The site on Ribonuclease P protein component 1 from Methanococcus vannielii posed a problem of mixed chemistry. Acidic loop residues lay beside a helical lysine and arginine, while nearby strands interspersed aliphatic side chains with polar ones. The binder, an antibody Fv, had to cover nonpolar surface without burying charges unpaired. All structures and binding effects described here were computed, not measured.

Target sequence: MKFSQNILRHELVGLNLEIVNSTDKRLISTKGRVINETRNMLVIEKNNGKEITVPKEISIFRFEFSDLDTPKKVDIDGRLLIGRPEDRLKRKIKQLYPY

Starting design: VH: EVQLVESGGGLVQPGGSLRLSCAASGFDFRSFPMNWVRQAPGKGLEWVGEIRSGIPGATTHYAESVKGRFTISRDDSKNSLYLQMNSLKTEDTAVYYCARDPLRGFTGFGWDDGGSPWGQGTTVTVSS VL: DIVMTQTPLSLSVTPGQPASISCKSSQSLRRSEYHTFLNWVLQKPGQSPQRLIYEVSNRDSGVPDRFSGSGSGTDFTLKISRVEAEDVGVYYCMQDLDGYTFGQGTKLEIK

In silico complex, binder last:
Amino acid sequence: MKFSQNILRHELVGLNLEIVNSTDKRLISTKGRVINETRNMLVIEKNNGKEITVPKEISIFRFEFSDLDTPKKVDIDGRLLIGRPEDRLKRKIKQLYPY
Amino acid sequence: EVQLVESGGGLVQPGGSLRLSCAASGFDFRSFPMNWVRQAPGKGLEWVGEIRSGIPGATTHYAESVKGRFTISRDDSKNSLYLQMNSLKTEDTAVYYCARDPLRGFTGFGWDDGGSPWGQGTTVTVSS
Amino acid sequence: DIVMTQTPLSLSVTPGQPASISCKSSQSLRRSEYHTFLNWVLQKPGQSPQRLIYEVSNRDSGVPDRFSGSGSGTDFTLKISRVEAEDVGVYYCMQDLDGYTFGQGTKLEIK
């Protein structure tokens, strides 16, 4: 079992993230917490309380997961996160590289 | 395979207007910020402005020398970038290029195409 | 505004000899631990500009390995290990962190 495959089946709301790469350079280094998601978008609350809506398909996200011992960080191509959680649970996982 | 082709240049008098177009192909146009860059005769390269990807609302940013006179827009359904130039001055005389921002790869994620194309340019001459 | 300062402004080089171009930015071009927004662009005579190097040191497809880039957050260098006749043109360093800003250009000529 791979940590990245588990996140494909996981609800993203509540997770802390950083945008570590994007076709839109101005999104790079955005940090915050996912407060909503749609099929194609994440809504992120930044540390200053402002919201930003980010397309999943144009960014690589670094999600932070807490566990009992140490936090883990996982880099996920946002194209793999397309769809709502309930729809991601139903489908076979494919990795889309490059565009 | 990635191509950018500028058009719409020409001769115009000071105070006039002109609209440049850039046709894009070979990549997912809507996902990328786009830029205009110009080069006056015998001079170096000068950034004109950018438009962000269409998905976050396509906000624009401009060099101070053109702010208020030039407007960048995009039509993602036509894979096209535009530059509307108003109140033209003789110092706006230049070859105008459109350019796509580069892909920045992570090793192992396959986002790296290695290229950032520039178009061939279209010439704008502002003179009496 | 991020200012890019490029030296020298002109180079005349015997074929087969190395060349080196320096570029300094007025502020750091790093946005994260992984991204530094510095590029090198070549404009050959009569042609449109073409990117040679992105993110300090990554050569674009088709760029010969005699070109190498290096540097840190504000100080950058482009090296050509063995200059060839086809390398003639104007070299620009360029930041793309916030808009685009270009250095003044370095004209490379063959002696």

The prefixes H: and L: mark the binder's heavy and light chains, and residues without a prefix belong to the target. Numbering is sequential along each chain and follows no antibody scheme.

## Candidate 1

Predicted binding under H:E50Q + H:F106N was severely impaired relative to the starting design, and no reliable pose emerged. H:Glu50 had formed a salt bridge with Arg26, while H:Phe106 had covered Val20, Asn21 and Ile60. The two amides removed a charge and a nonpolar ring together, so either loss could have been responsible. The starting design remained the running best.

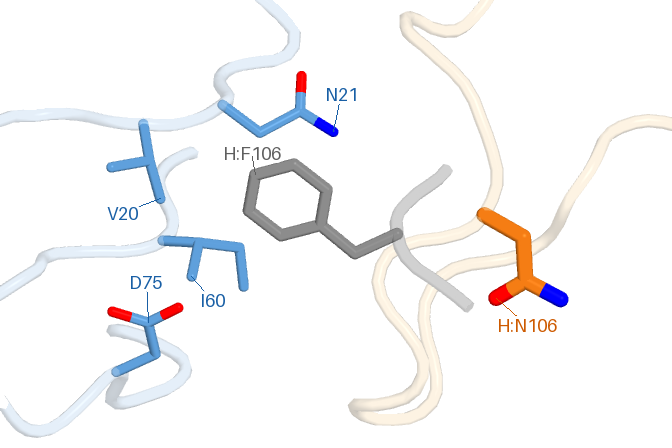
H:F106N near Val20, Asn21, Ile60 and Asp75, with the old side chain gray, the new one orange and target residues blue. Here and below, any dashes link polar atoms that lie close in one sampled model; only those that persist from model to model count as bonds in the text.

## Candidate 2

Versus the running best, H:F106V + L:R31K was predicted to bind about equally well, and it was not kept. H:Val106 lost Val20 but still met Asn21 and Ile60, suggesting that a ring was unnecessary there. L:Lys31 retained the arginine's contacts with Ile28 and the Lys25 backbone, trading those with Ser29 for a hydrogen bond to the Ile28 backbone.

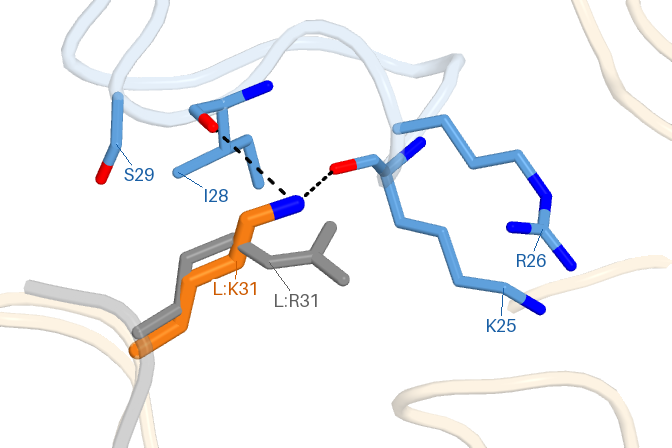
L:R31K beside Lys25, Arg26, Ile28 and Ser29.

## Candidate 3

The binder received H:S53H + L:R31L. The computed outcome was essentially no change, and the running best stood. H:Ser53 had only grazed the target, whereas histidine hydrogen-bonded to Asp24 and rested against Pro55 and Ile58. L:Leu31 kept Ile28 but lost the hydrogen bonds to Lys25 and Ser29, so gains and losses may have cancelled.

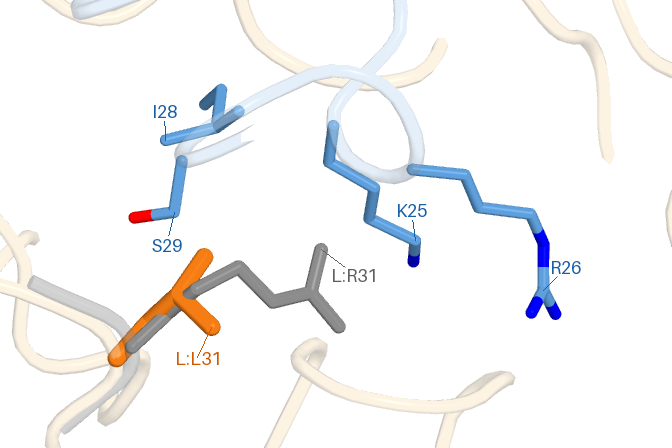
L:R31L beside Lys25, Arg26, Ile28 and Ser29.

## Candidate 4

The prediction was that H:E50Q + H:L103N greatly weakened binding, and the pair was dropped. The complex could not be placed with confidence. H:Leu103 had scarcely reached Thr23, whereas H:Glu50 had paired with Arg26. Since candidate 1 shared H:E50Q, losing that charge seemed the likeliest cause, although it was never tested alone.

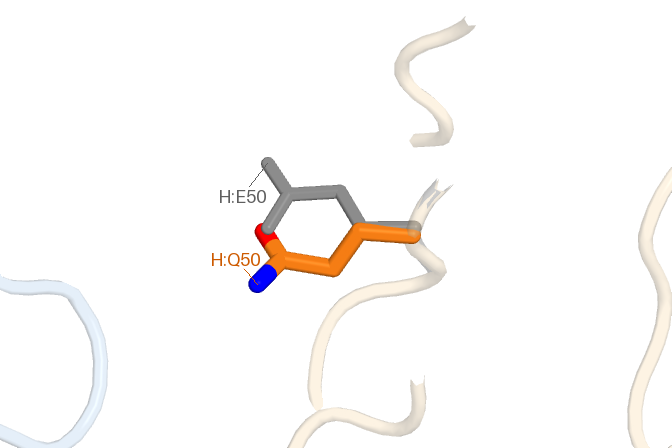
H:E50Q with the old binder laid onto the new pose and no target residue near enough to draw.

## Candidate 5

For modelled binding, H:F109L + L:Y34R was roughly neutral and was not adopted. H:Leu109 held on to Ile60 and Asp77 but lost the ring's reach to Asp75 and Tyr97. Where L:Tyr34 had leaned on Arg62, arginine formed a salt bridge with Glu18 and touched Val20. Repulsion from nearby Arg62 may have offset those gains.

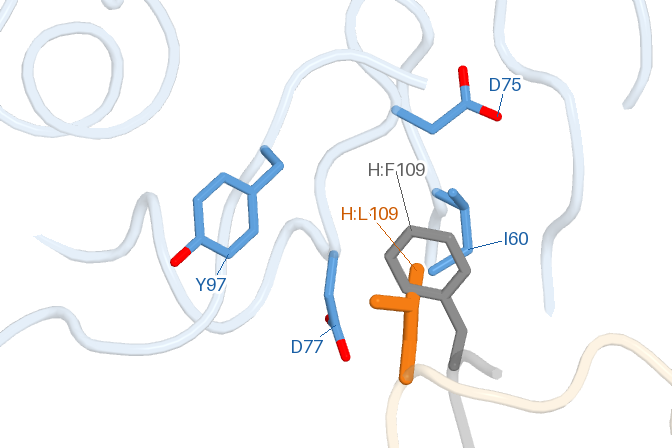
H:F109L among Ile60, Asp75, Asp77 and Tyr97.

## Candidate 6

Predicted binding under H:G110S + L:R31K was improved, making this the running best. The contacts did not explain why. Neither glycine nor serine at H:110 engaged the target steadily, and L:Lys31 kept Ile28 and the Lys25 backbone while losing Ser29. Serine may have restrained CDR-H3, being less flexible than glycine, but its contribution was not isolated.

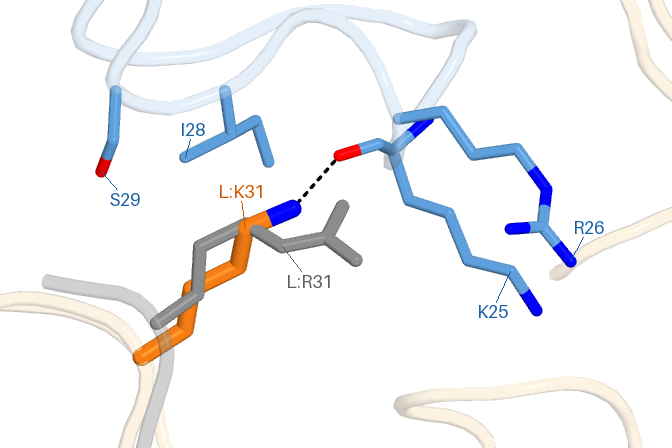
L:R31K with Lys25, Arg26, Ile28 and Ser29.

## Candidate 7

Versus the running best, H:P56N + H:F106T + H:F109G was predicted to bind worse and was set aside. H:Asn56 gained a hydrogen bond to Asp24, and H:Thr106 kept Asn21 and Ile60, as valine had. H:Gly109, however, gave up all of the phenylalanine's packing against Ile60, Asp75, Ile76, Asp77 and Tyr97. That loss plausibly contributed, as may the disappearance of the salt bridge between H:Arg30 and Glu57.

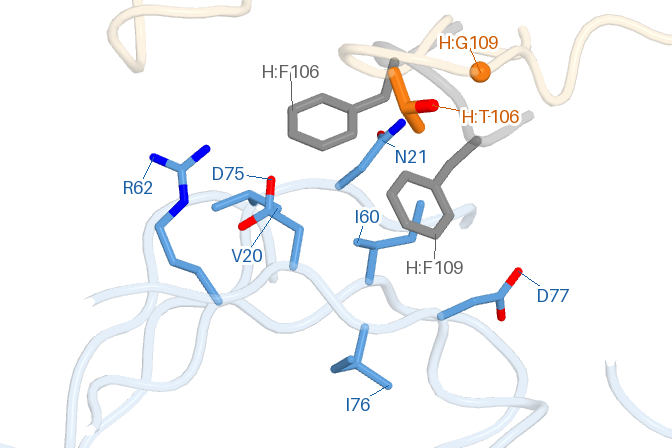
H:F106T + H:F109G near Val20, Asn21, Ile60, Asp75, Ile76 and Asp77.

## Candidate 8

The substitutions H:P33V + H:I55L were made. Computed binding stayed about the same, and the running best was retained. H:Val33 lay against Asp24 as proline had, and H:Leu55 kept Pro55 while losing Glu57. Both exchanges preserved nonpolar character and approximate size, which probably explained the tolerance.

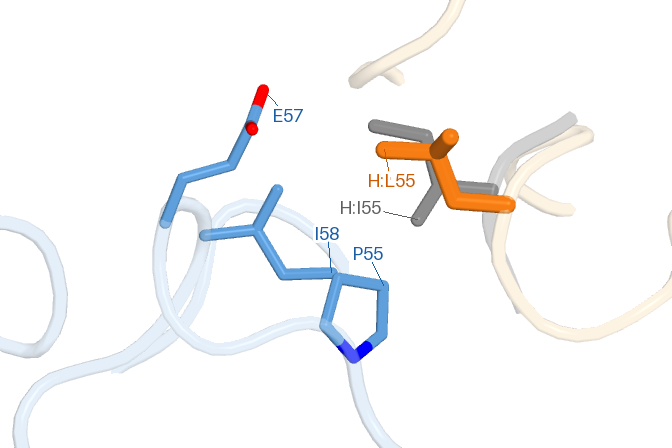
H:I55L beside Pro55, Glu57 and Ile58.

## Candidate 9

H:W111N + L:F37D was expected to weaken binding sharply and was rejected. No dependable pose was found. H:Trp111 had spanned Ser22, Thr23, Ile58, Ser59 and Ile60, while L:Phe37 had lain against Lys25. Small polar side chains presumably could not replace so much aromatic surface, even with an acid introduced near the lysine, but the two effects could not be separated.

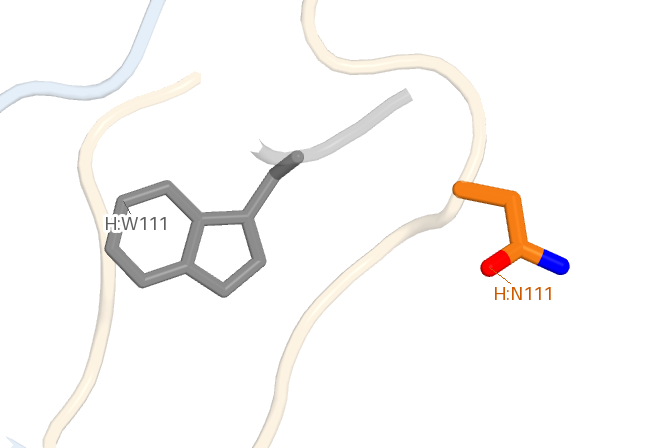
H:W111N with the old binder laid onto the new pose and no target residue within drawing range.

## Candidate 10

For predicted binding, H:I55L + H:P56M + H:S116N was beneficial, and all three were carried forward. H:Pro56 had only brushed the target, whereas methionine settled against Leu27, Pro55 and Ile58. H:Leu55 kept the isoleucine's partners, and H:116 had no stable contact before or after. A long, flexible side chain filling a nonpolar patch was the most plausible explanation, though unproven. The gain came despite a lost salt bridge between L:Asp98 and Arg26.

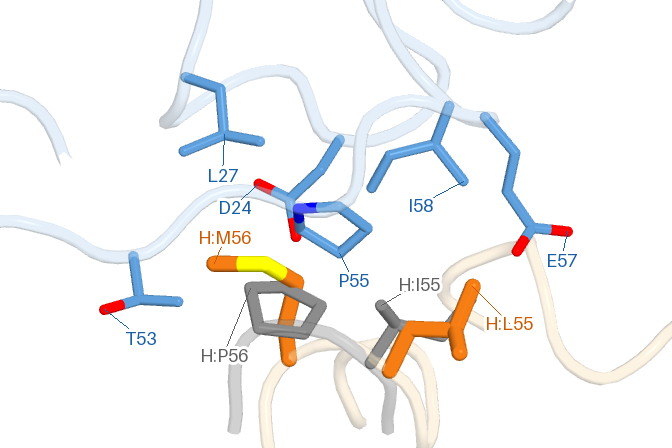
H:I55L + H:P56M among Asp24, Leu27, Thr53, Pro55, Glu57 and Ile58.

## Candidate 11

Modelled binding under H:S31L + H:P33I + H:F106L was roughly preserved, leaving the running best in place. H:Leu31 kept its backbone hydrogen bond to Thr23 and added packing with Glu57 and Ile58. H:Ile33 met Asp24 and Lys25 instead of Thr23. H:Leu106 disengaged from Val20, Asn21 and Ile60, so that packing was perhaps dispensable or offset by the new contacts.

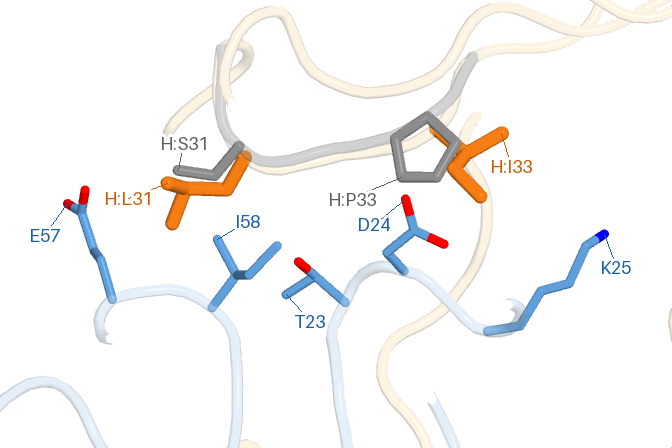
H:S31L + H:P33I near Thr23, Asp24, Lys25, Glu57 and Ile58.

## Candidate 12

Versus the running best, H:S31I + H:F32T was predicted to bind slightly better, and it took over that role. H:Ile31 retained the backbone hydrogen bond to Thr23 and added packing against Thr23 and Ile58, while H:Thr32 lost the ring's contact with Thr23. Elsewhere, H:Leu103 reached Thr23 and L:Asp98 regained Arg26. The small gain was consistent with packing being mostly redistributed around Thr23.

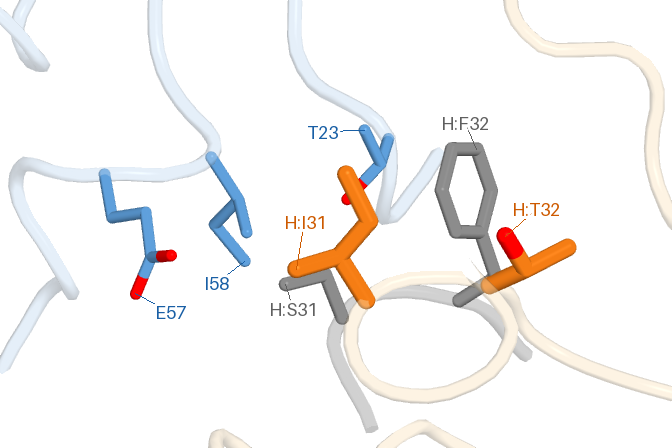
H:S31I + H:F32T beside Thr23, Glu57 and Ile58.

## Candidate 13

The binder received H:R52W + L:H35F. The computed outcome was a decline, and neither was kept. H:Trp52 still lay against Arg26, without the arginine's like charge, but forfeited the salt bridge to Asp24. L:Phe35 touched Asn21 and Ile28 but could not reproduce the histidine's hydrogen bonds to Asn21 and the Val20 backbone. Packing apparently did not compensate for the polar contacts lost at one or both positions.

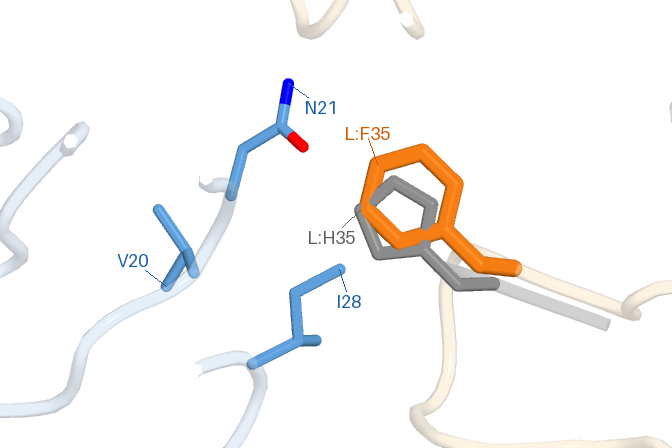
L:H35F beside Val20, Asn21 and Ile28.

## Candidate 14

The prediction was that H:W111F + L:Y34G left binding about unchanged, so the running best stood. H:Phe111 reached all the tryptophan's partners, from Asn21 to Thr23 and Ile58 to Ile60, plus Arg79, suggesting that a smaller aromatic ring sufficed. L:Gly34 lost both packing and a hydrogen bond with Arg62 at little apparent cost.

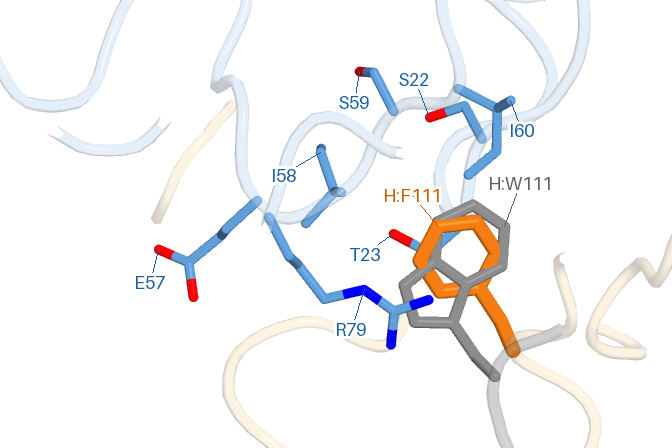
H:W111F among Ser22, Thr23, Glu57, Ile58, Ser59, Ile60 and Arg79.

## Candidate 15

For modelled binding, H:D101Q + H:F109L + L:H35Y was detrimental, and the set was discarded. H:Gln101 lost the aspartate's salt bridge and only skimmed Lys25. L:Tyr35 preserved the histidine's hydrogen bonds, and H:Leu109, tolerated in candidate 5, kept Ile60. The missing charge was therefore the leading suspect, although H:Arg104 and H:Phe106 also lost contacts with Asn21.

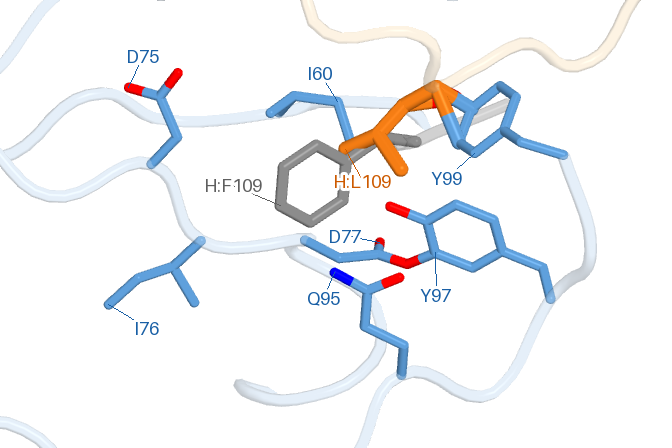
H:F109L near Ile60, Asp75, Asp77, Tyr97 and Tyr99.

## Candidate 16

Predicted binding under H:F109P + L:H35N was impaired, and the running best was unchanged. H:Pro109 lost Ile60 and Asp77, and its constrained backbone may have reshaped CDR-H3. L:Asn35 kept Ile28 but, though polar, no longer hydrogen-bonded to Val20 or Asn21, perhaps for lack of reach. Either substitution could have accounted for the decline.

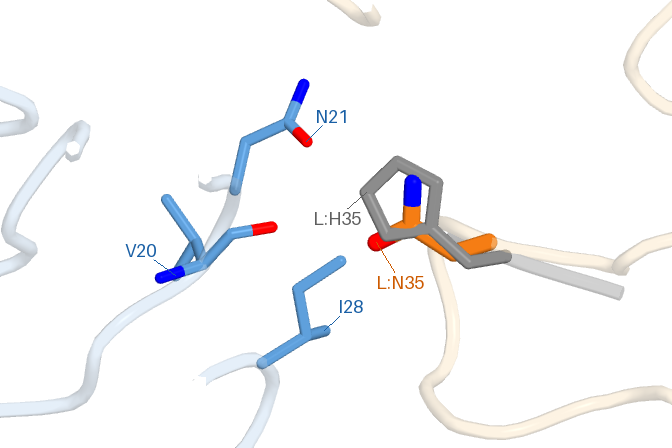
L:H35N beside Val20, Asn21 and Ile28.

## The resulting design

Candidate 12 was the overall best, with a confidently modelled interface and far better predicted binding than the start. It carried H:S31I + H:F32T + H:I55L + H:P56M + H:G110S + H:S116N + L:R31K.

Final sequence: VH: EVQLVESGGGLVQPGGSLRLSCAASGFDFRITPMNWVRQAPGKGLEWVGEIRSGLMGATTHYAESVKGRFTISRDDSKNSLYLQMNSLKTEDTAVYYCARDPLRGFTGFSWDDGGNPWGQGTTVTVSS VL: DIVMTQTPLSLSVTPGQPASISCKSSQSLRKSEYHTFLNWVLQKPGQSPQRLIYEVSNRDSGVPDRFSGSGSGTDFTLKISRVEAEDVGVYYCMQDLDGYTFGQGTKLEIK

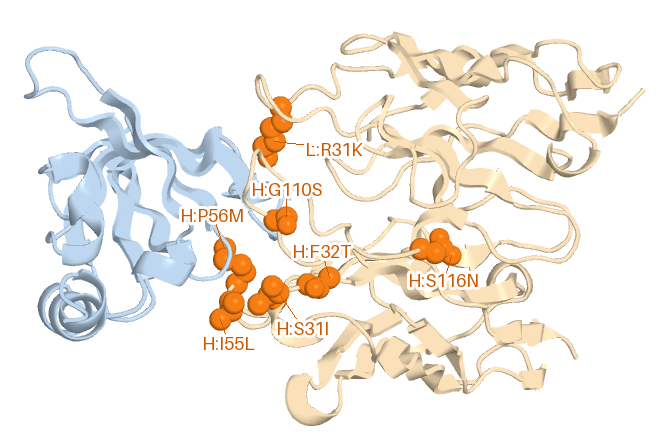
The whole final complex, with the target pale blue, the binder pale orange and side chains that differ from the start as orange spheres.

## What the predictions favored

Because substitutions always came in groups, the preferences at individual positions remained inferences. Around the charged stretch from Asp24 to Arg26, the predictions favored complementary charges: H:Glu50 facing Lys25 and Arg26, H:Asp101 facing Lys25, and H:Arg52 facing Asp24. They also favored keeping L:His35, which hydrogen-bonded to Asn21 and the Val20 backbone.

Beside these polar contacts, they favored an aromatic ring at H:111 spanning Thr23 and Ile58 to Ile60, and a substantial nonpolar side chain, phenylalanine or leucine, at H:109 over Ile60. Methionine at H:56, reaching Leu27, Pro55 and Ile58, accompanied a predicted gain, and isoleucine at H:31 accompanied a slight one. H:Ser110 with L:Lys31 was also preferred, for unclear reasons, although in the final model the serine's backbone hydrogen-bonded to Arg79. H:33, H:106, L:31 and L:34 appeared to leave room for variation.

The predictions argued against neutralizing H:Glu50, H:Asp101 or H:Arg52, placing glycine or proline at H:109, and giving up the hydrogen bonds at L:35. They most strongly disfavored designs that lost the acid at H:50 or replaced both H:Trp111 and L:Phe37 with small polar residues.